Q: What is the target, and what do we start from?

A: It is a polyketide cyclase from an unclassified Lewinella, possibly a single domain of the protein. The binder is a nanobody.

Q: Take these sequences, each numbered sequentially along its chain rather than by an antibody scheme.

Target: MKKHITTTNPISAPASEVWANLRTGEGVDKWLPPVTACRVEGNRRYCEAGEARLEETIEESNDEAMTFRYSIQKQDMMPVIDIEGTMRVEAVDANNCLLHWDVDFGVESEELFAQLEPNIKGMYAAAAAGLGELALA

Starting nanobody: QVQLVESGGGLVQAGGSLRLSCTASGRVSKPRKAAWFRQAPGKEREFLATVLGKSGVTYYMDSVKGRFTISRDKGKNTVYLQMDSLKPEDTAVYYCTAVVLGPDPESYWGQGTQVTVSS

Modelled complex:
Amino acid sequence: MKKHITTTNPISAPASEVWANLRTGEGVDKWLPPVTACRVEGNRRYCEAGEARLEETIEESNDEAMTFRYSIQKQDMMPVIDIEGTMRVEAVDANNCLLHWDVDFGVESEELFAQLEPNIKGMYAAAAAGLGELALA
Amino acid sequence: QVQLVESGGGLVQAGGSLRLSCTASGRVSKPRKAAWFRQAPGKEREFLATVLGKSGVTYYMDSVKGRFTISRDKGKNTVYLQMDSLKPEDTAVYYCTAVVLGPDPESYWGQGTQVTVSS
């Protein structure tokens, strides 16, 4: 069954500095909690989370909208499929922004989704904190 | 080169507690984040918890949330995993890892420490 998660997390850093760390798709391991390695080759992104592997496609990086879209063709971290994500940075003021992170995926059951949803939201909140730290470094 | 050394593993009864330590040696810049993984017999390593280097923000997998606490020692290159309310299914080799920022950021892994929880 297809599910959608919408998150919004505040970041105490300028929107442009947060976006600078997102726009290329590189460096995910610097801010996303489970990821331990990340490399980009063209429009393909390859991440590791311990022994788990993620293979992704960078679908869009729009500097004017500060919007980054990706899809995941292969991953063995979570029991989900057909992952598509959208990250958008929205300025609030000169030193603060919002990270909007939406994800769509297939999952086998409502029970499994109920177990995964809080974990995913928590991971995205921690990732937003990591991006803020990186943006201010 | 950074070396990570885990310690504090051992045998404990179900319901008990252990505190694992992960100490970095060698030349160490400030790690960006540190994490604990574990590998149970016949399974692949799984992520447990992370702590960010500057903010101290933490993130836990649901299987250990509320029972395990990751933390850092201020002014030292040591990361801890406090494990409470241990269950037999927590039996595993526990590994620490760190990501160090630089031109080519790399993950570093310890050699692991055995934790065995008896019923």
């Amino acid at each position: 069954m297809k599910k959608h998660i919408t998150t919004t997390n505040p970041i105490s850093a300028p929107a442009s500095e947060v976006w600078a760390n997102l726009r290329t798709g590189e460096g995910v391991d610097k801010w996303l909690p489970p990821v331990t390695a990340c490399r980009v080759e063209g429009n393909r992104r390859y991440c590791e989370a311990g022994e788990a592997r993620l293979e992704e496609t960078i679908e869009e990086s729009n500097d004017e909208a500060m919007t980054f879209r990706y899809s995941i063709q292969k991953q063995d971290m979570m029991p989900v499929i057909d992952i598509e994500g959208t990250m958008r940075v929205e300025a609030v003021d000169a030193n603060n922004c919002l990270l909007h992170w939406d994800v769509d995926f297939g999952v086998e059951s409502e029970e499994l989704f109920a177990q995964l949803e809080p974990n995913i939201k928590g991971m995205y909140a921690a990732a937003a904190a990591g991006l803020g730290e990186l943006a201010l470094a | 080169q950074v070396q990570l050394v885990e310690s504090g593993g051992g045998l404990v009864q179900a319901g008990g507690s252990l505190r694992l330590s992960c100490t970095a040696s060698g030349r160490v810049s400030k790690p960006r984040k540190a994490a604990w993984f574990r590998q149970a017999p016949g399974k692949e390593r799984e992520f447990l918890a992370t702590v960010l280097g500057k903010s101290g923000v933490t993130y836990y997998m649901d299987s250990v949330k509320g029972r395990f606490t990751i933390s850092r020692d201020k002014g030292k290159n040591t990361v801890y995993l406090q494990m409470d309310s241990l269950k037999p299914e927590d039996t595993a080799v526990y590994y620490c890892t760190a990501v160090v920022l630089g031109p080519d950021p790399e993950s570093y892994w310890g050699q692991g420490t055995q934790v065995t929880v008896s019923s």

Where is the site?

A: It spans the target's helical residues D29 to W31, the loop from L32 to V35, strand residues T36, A37 and A49, the loop at G50 and E51, and a helical face from N119 to L134. All structures here, and all verdicts on whether binding rises, falls or holds, come from computation rather than measurement. Each design is compared with the incumbent, the best so far.

Q: The binder's S107, in CDR3, rests against the target's T36 and hydrogen-bonds to its backbone. Does S107->R cost us anything in predicted binding?

A: Yes, binding is predicted to weaken, and the model cannot place the variant reliably. A long, charged arginine probably fits poorly where a small hydroxyl reaches the target's backbone. The starting design remains the incumbent.

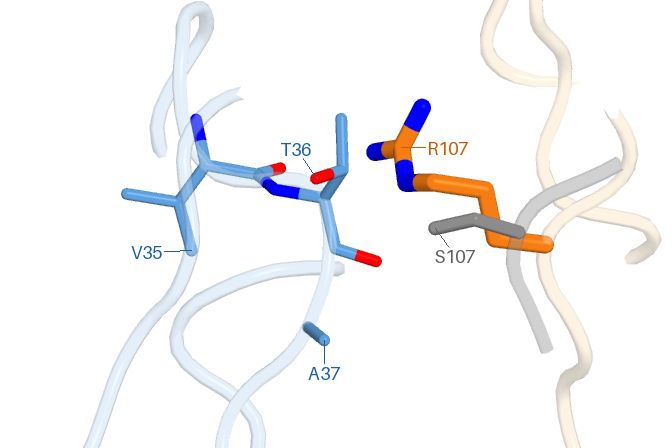
S107->R laid onto the earlier design's pose near the target's V35, T36 and A37, with the old side chain gray, the new one orange and target residues blue. Here and below, any dashes link polar atoms that lie close in one sampled model; a bond that most other predictions lack is treated as absent in the text.

Q: K33, in CDR1, hydrogen-bonds to the backbone of the target's L32, P33 and V35. Is the K33->R variant predicted to bind more tightly than the incumbent?

A: No, about as tightly. Arginine bonds to the backbone of the target's D29 instead and lies against P33, while a few contacts elsewhere lapse, including the binder's R45 bond to the target's E51. Either positive side chain seems able to find backbone oxygens here. Lysine stays.

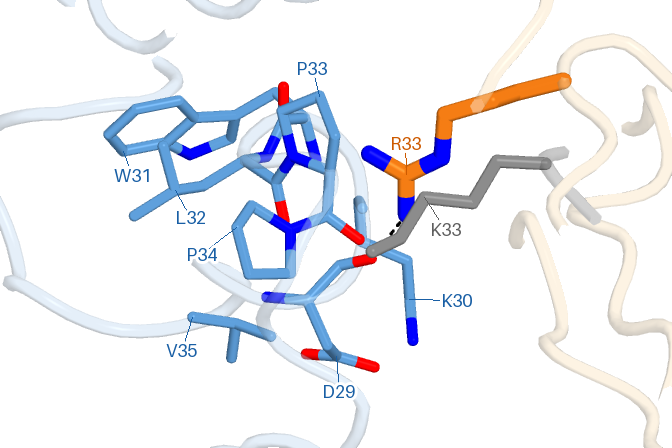
K33->R beside the target's residues D29 to V35.

Q: L52, in CDR2, sits against the target's A129 and G130. If L52->D were the only difference from the incumbent, would predicted binding remain the same?

A: No, it would fall sharply, and no dependable binding arrangement emerges. The likely reason is that aspartate must give up water against a nonpolar patch of helix, with the target's negative E133 nearby. We keep leucine.

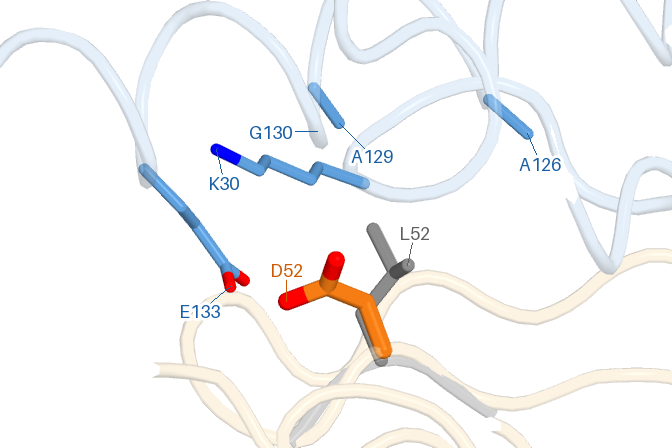
L52->D laid onto the earlier design's pose near the target's K30, A126, A129, G130 and E133.

Q: L101, in CDR3, leans on the target's K30. Does L101->V carry a predicted cost?

A: No, binding is expected to hold. The shorter valine makes no lasting contact with the target, and elsewhere the binder's D62 gains a hydrogen bond to the target's N119. Leucine's contact appears dispensable, but the replacement brings no advantage and is not kept.

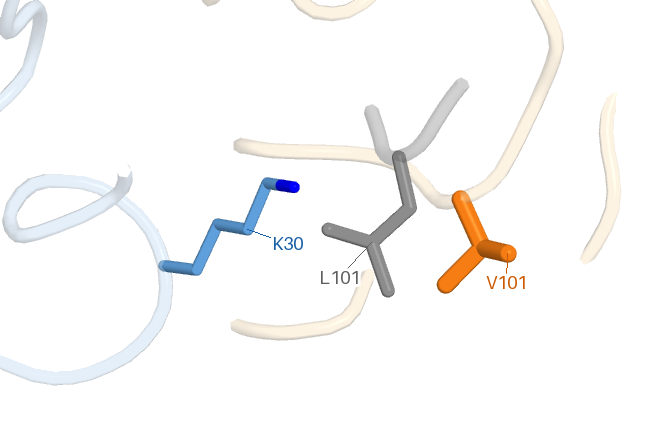
L101->V near the target's K30.

Q: V57, in CDR2, lies against the target's A126 and A129. Does the model have V57->P binding more tightly?

A: No, about equally. Proline keeps the contact with A129 but not A126. The binder's L52 trades the target's A129 for W31, and some more distant contacts drop away. Proline is compact and nonpolar like valine, which may be all this spot requires. The incumbent stands.

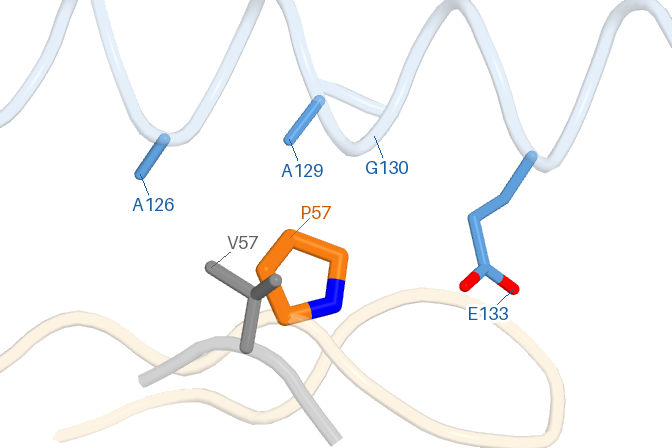
V57->P with the target's A126, A129, G130 and E133.

Q: K54, also in CDR2, touches the target's E133 and hydrogen-bonds to it through its own backbone. With K54->Y alone, would computed binding remain the same?

A: Yes, roughly. Tyrosine loses the packing against E133, and the binder's R32 comes away from the target's L134, but the backbone bond survives. That bond needs no particular side chain, which may explain the tolerance. Lysine stays.

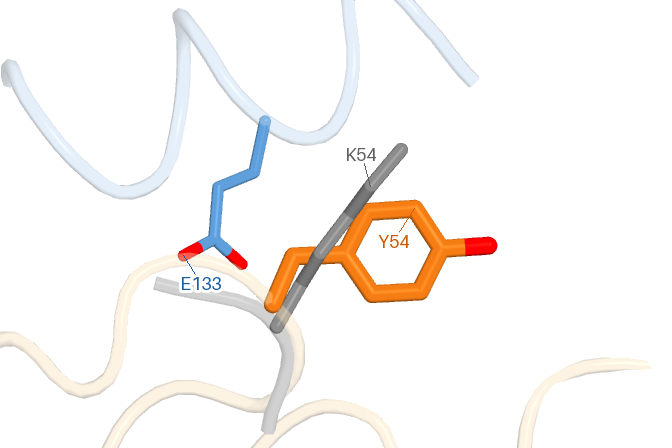
K54->Y beside the target's E133.

Q: T50, in CDR2, rests on the target's P33. Do we lose predicted binding with T50->G?

A: Yes, it declines, and the variant's placement on the target becomes uncertain. Glycine has no side chain to cover the proline ring, and it may loosen the binder's backbone too. Threonine is retained.

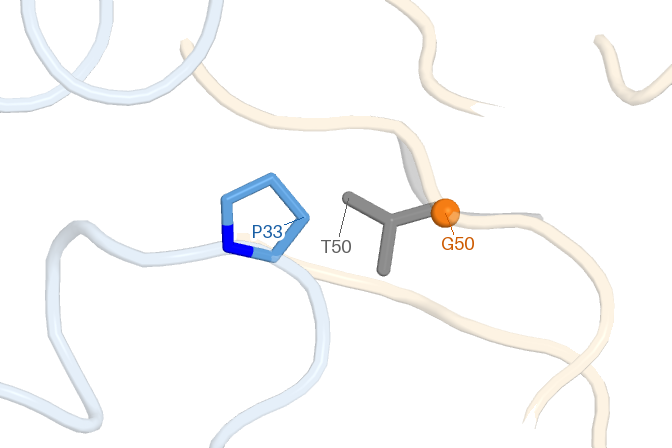
T50->G next to the target's P33.

Q: P105, in CDR3, only grazes the target's K30. Is P105->R expected to bind more tightly than the incumbent?

A: No, just about as tightly. Arginine finds no stable partner on the target. The binder's L101 leaves the target's K30, and around the target's E51 the binder's E44 packs more favorably while R45 loses its backbone bond. These shifts may offset each other. Proline stays.

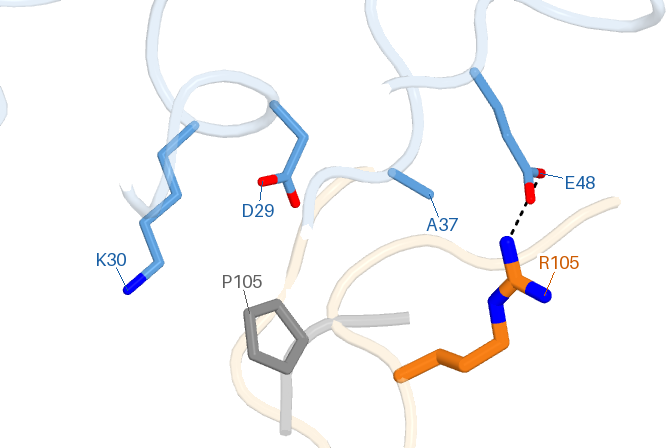
P105->R with the target's D29, K30, A37 and E48.

Q: Back to V57, against the target's A126 and A129. If V57->W were the only change, would modelled binding be unchanged?

A: No, it would drop steeply, with no trustworthy model of the complex. Since valine and proline both work, the likely problem is size: the helix seems to lie too close to admit tryptophan. Valine remains.

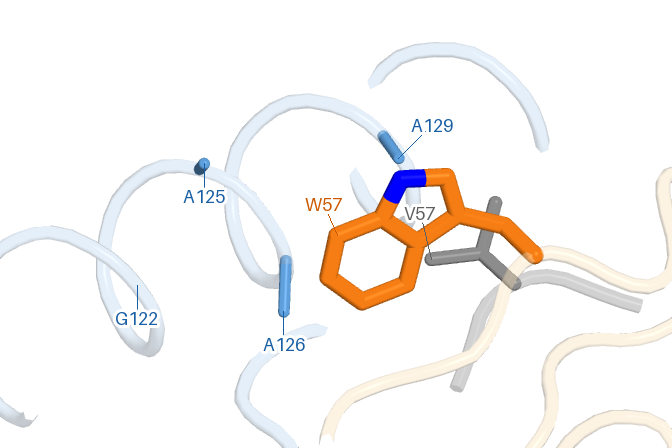
V57->W with the target's G122, A125, A126 and A129.

Q: A34, in CDR1, has no consistent contact with the target. Does A34->M cost us any predicted binding?

A: No, it is predicted to gain binding. Methionine makes no consistent contact either, so the effect looks indirect. In the framework, the binder's R45 now forms a salt bridge with the target's E51, and E44 packs against E51 without the earlier unfavorable pairing of negative charges. The binder's L101 leaves the target's K30. Methionine may fill space inside the nanobody and adjust how it sits, though that is an inference. This design becomes the incumbent.

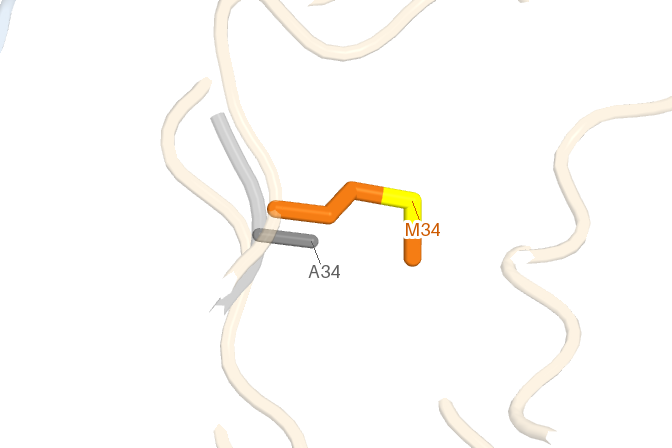
A34->M, with no target residue close enough to be drawn.

Q: In this incumbent, the binder's P105 just brushes the target's D29 and C38. Does P105->F bind more tightly in the predictions?

A: No, far less tightly, and the model cannot settle on how it docks. Proline's faint contacts hardly explain so large a loss. The aromatic ring may disturb CDR3 in this particular design. We keep proline.

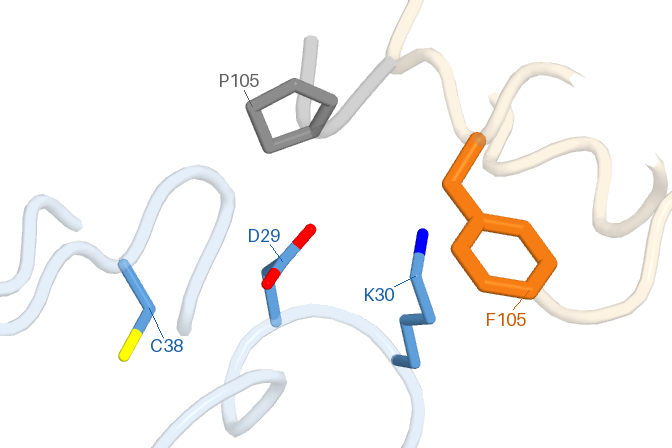
P105->F laid onto the earlier design's pose near the target's D29, K30 and C38.

Q: The binder's Y59, in CDR2, lies against the target's P33, N119, G122 and M123, and hydrogen-bonds to both the backbone and side chain of N119. Would predicted binding stay the same with Y59->E?

A: No, it would decrease greatly, leaving no reliable complex. Tyrosine spans the target's loop and helix with a broad ring and a polar tip. Glutamate probably cannot replace that surface, and it brings a charge into largely nonpolar surroundings. Tyrosine stays.

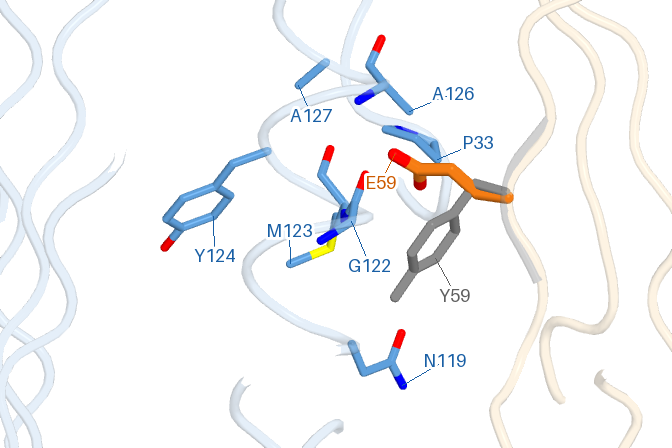
Y59->E laid onto the earlier design's pose near the target's P33, N119, G122, M123 and A126.

Q: Again take P105, at the fringe of the target's D29 and C38. Is there a predicted cost to P105->N?

A: Yes, binding is expected to weaken. Asparagine does come to rest on the target's K30, so an added contact need not mean a better design. Losing proline's restraint on the loop might matter in this incumbent, although arginine was tolerated in the starting design. The replacement is dropped.

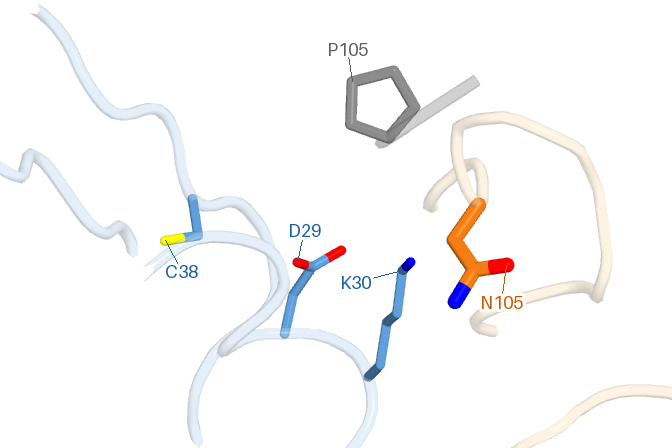
P105->N with the target's D29, K30 and C38.

Q: And P105->V, replacing that same lightly touching proline? Is it computed to bind more tightly?

A: No, less tightly. Valine only skims the target's D29. Elsewhere, the binder's L52 loses the target's G130 and the binder's V99 loses K30. That suggests a small shift in how the nanobody sits, which a compact nonpolar substitute does not prevent. The incumbent is unchanged.

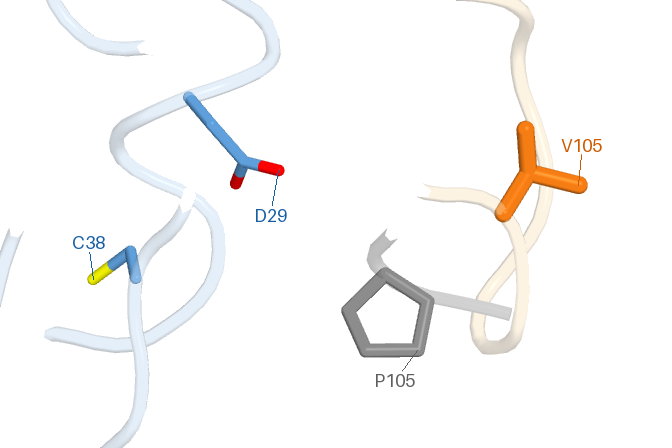
P105->V with the target's D29 and C38.

Q: R32, in CDR1, lies against the target's K30 and L134. If R32->P were the only difference, would predicted binding remain the same?

A: Yes, about the same. Proline makes no sustained contact, but the binder's L101 takes up both K30 and L134, which plausibly compensates. The binder's L52 also slips off the target's G130. Arginine stays.

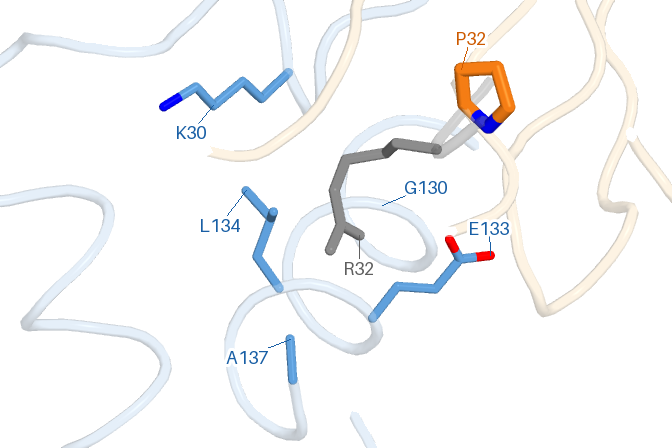
R32->P with the target's K30, G130, E133, L134 and A137.

Q: The binder's L52 now touches the target's A129, G130 and E133. Does L52->F cost anything in the model?

A: No, predicted binding improves. Phenylalanine keeps G130 and exchanges A129 and E133 for the target's W31 and P33. The binder's T50 gains a hydrogen bond to the backbone of P33. Farther off, the binder's E44 no longer sits near the target's like-charged D76, and the binder's D62 leaves N119. The ring probably fills a nonpolar hollow between helix and loop, which also fits the poor result with aspartate. The new incumbent carries A34->M/L52->F.

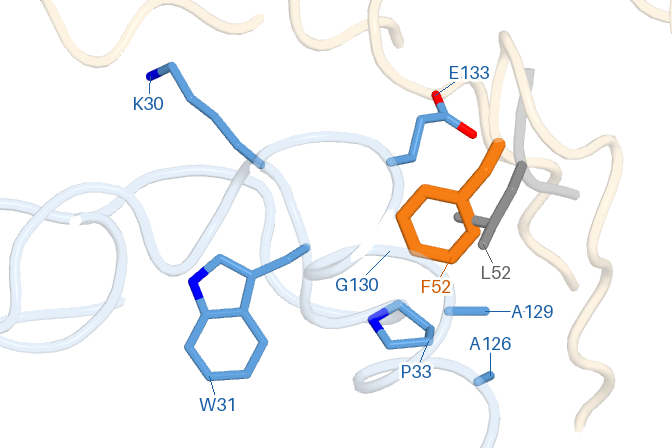
L52->F with the target's K30, W31, P33, A126, A129, G130 and E133.

Q: Next door in CDR2, G53 hydrogen-bonds through its backbone to the target's E133. Is G53->W predicted to bind more tightly than the incumbent?

A: Yes, more tightly. Yet that hydrogen bond is gone and tryptophan makes only glancing contact with E133, so the contacts do not explain the gain. Replacing a flexible glycine might steady the loop. The replacement joins the incumbent.

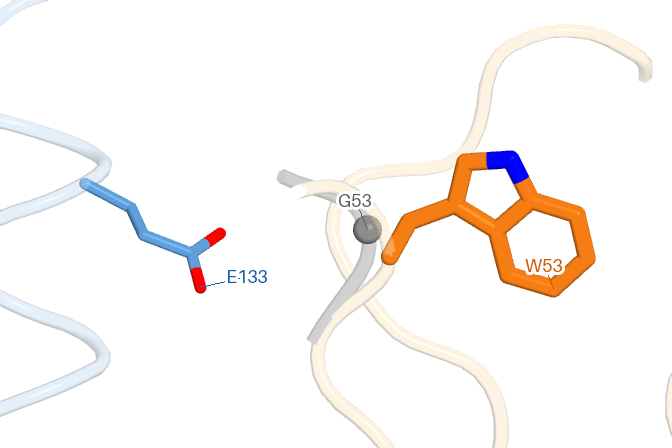
G53->W beside the target's E133.

Q: The binder's P105 now just grazes the target's A37. With P105->F as the only difference from this incumbent, would predicted binding remain the same?

A: Yes, approximately. Phenylalanine lightly brushes the target's A37 and C38. The same replacement was very damaging before L52->F/G53->W, so its effect depends on the rest of the binder. A better-seated CDR2 may make CDR3 more forgiving, though neither replacement can be singled out. Proline is kept.

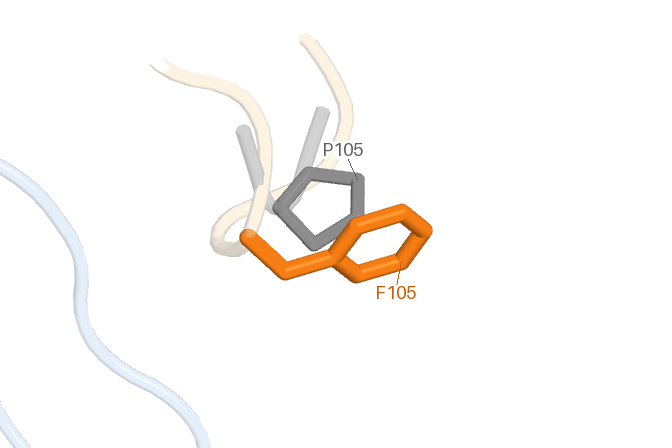
P105->F, with no target residue close enough to be drawn.

Q: Which design is best overall?

A: The one carrying A34->M/L52->F/G53->W. It is predicted to bind far better than the start, and its interface is modelled with confidence.

Its sequence: QVQLVESGGGLVQAGGSLRLSCTASGRVSKPRKMAWFRQAPGKEREFLATVFWKSGVTYYMDSVKGRFTISRDKGKNTVYLQMDSLKPEDTAVYYCTAVVLGPDPESYWGQGTQVTVSS

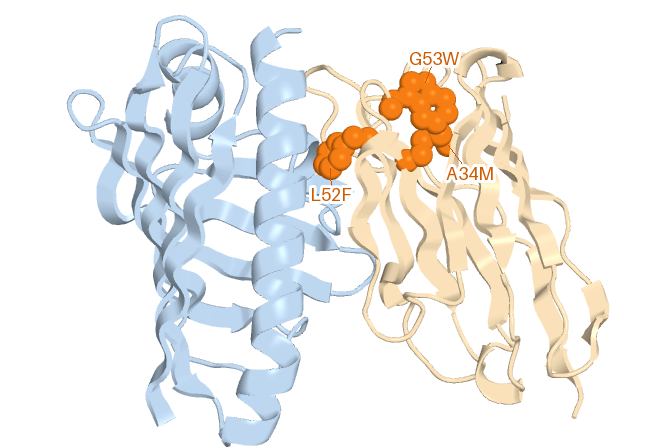
The whole final complex, with the target pale blue, the binder pale orange and the side chains that differ from the start as orange spheres.

Q: So what does this target want from a binder?

A: The predictions favor nonpolar cover for the target's P33 and the neighboring helix, supplied mostly by CDR2. That means an aromatic ring at binder position 52, tyrosine at 59, threonine rather than glycine at 50, and something compact at 57. They also favor methionine at 34 and tryptophan at 53, apparently for indirect reasons.

Around that core, the models place a positive side chain at binder position 33 against the target's loop backbone, S55 against the target's E133, and a small serine at 107 against T36. The framework contributes too, though no replacement tests it: the binder's F37, F47 and W109 cover the target's P33, P34, T36, A49 and G50, while R45 pairs with E51.

Binder positions 32, 54 and 101 tolerate the replacements tried. At 105, nothing tried beats proline, and tolerance depends on the surrounding design. Above all, the predictions argue against negative charge at 52 or 59, tryptophan's bulk at 57, arginine at 107, and removing the side chain at 50.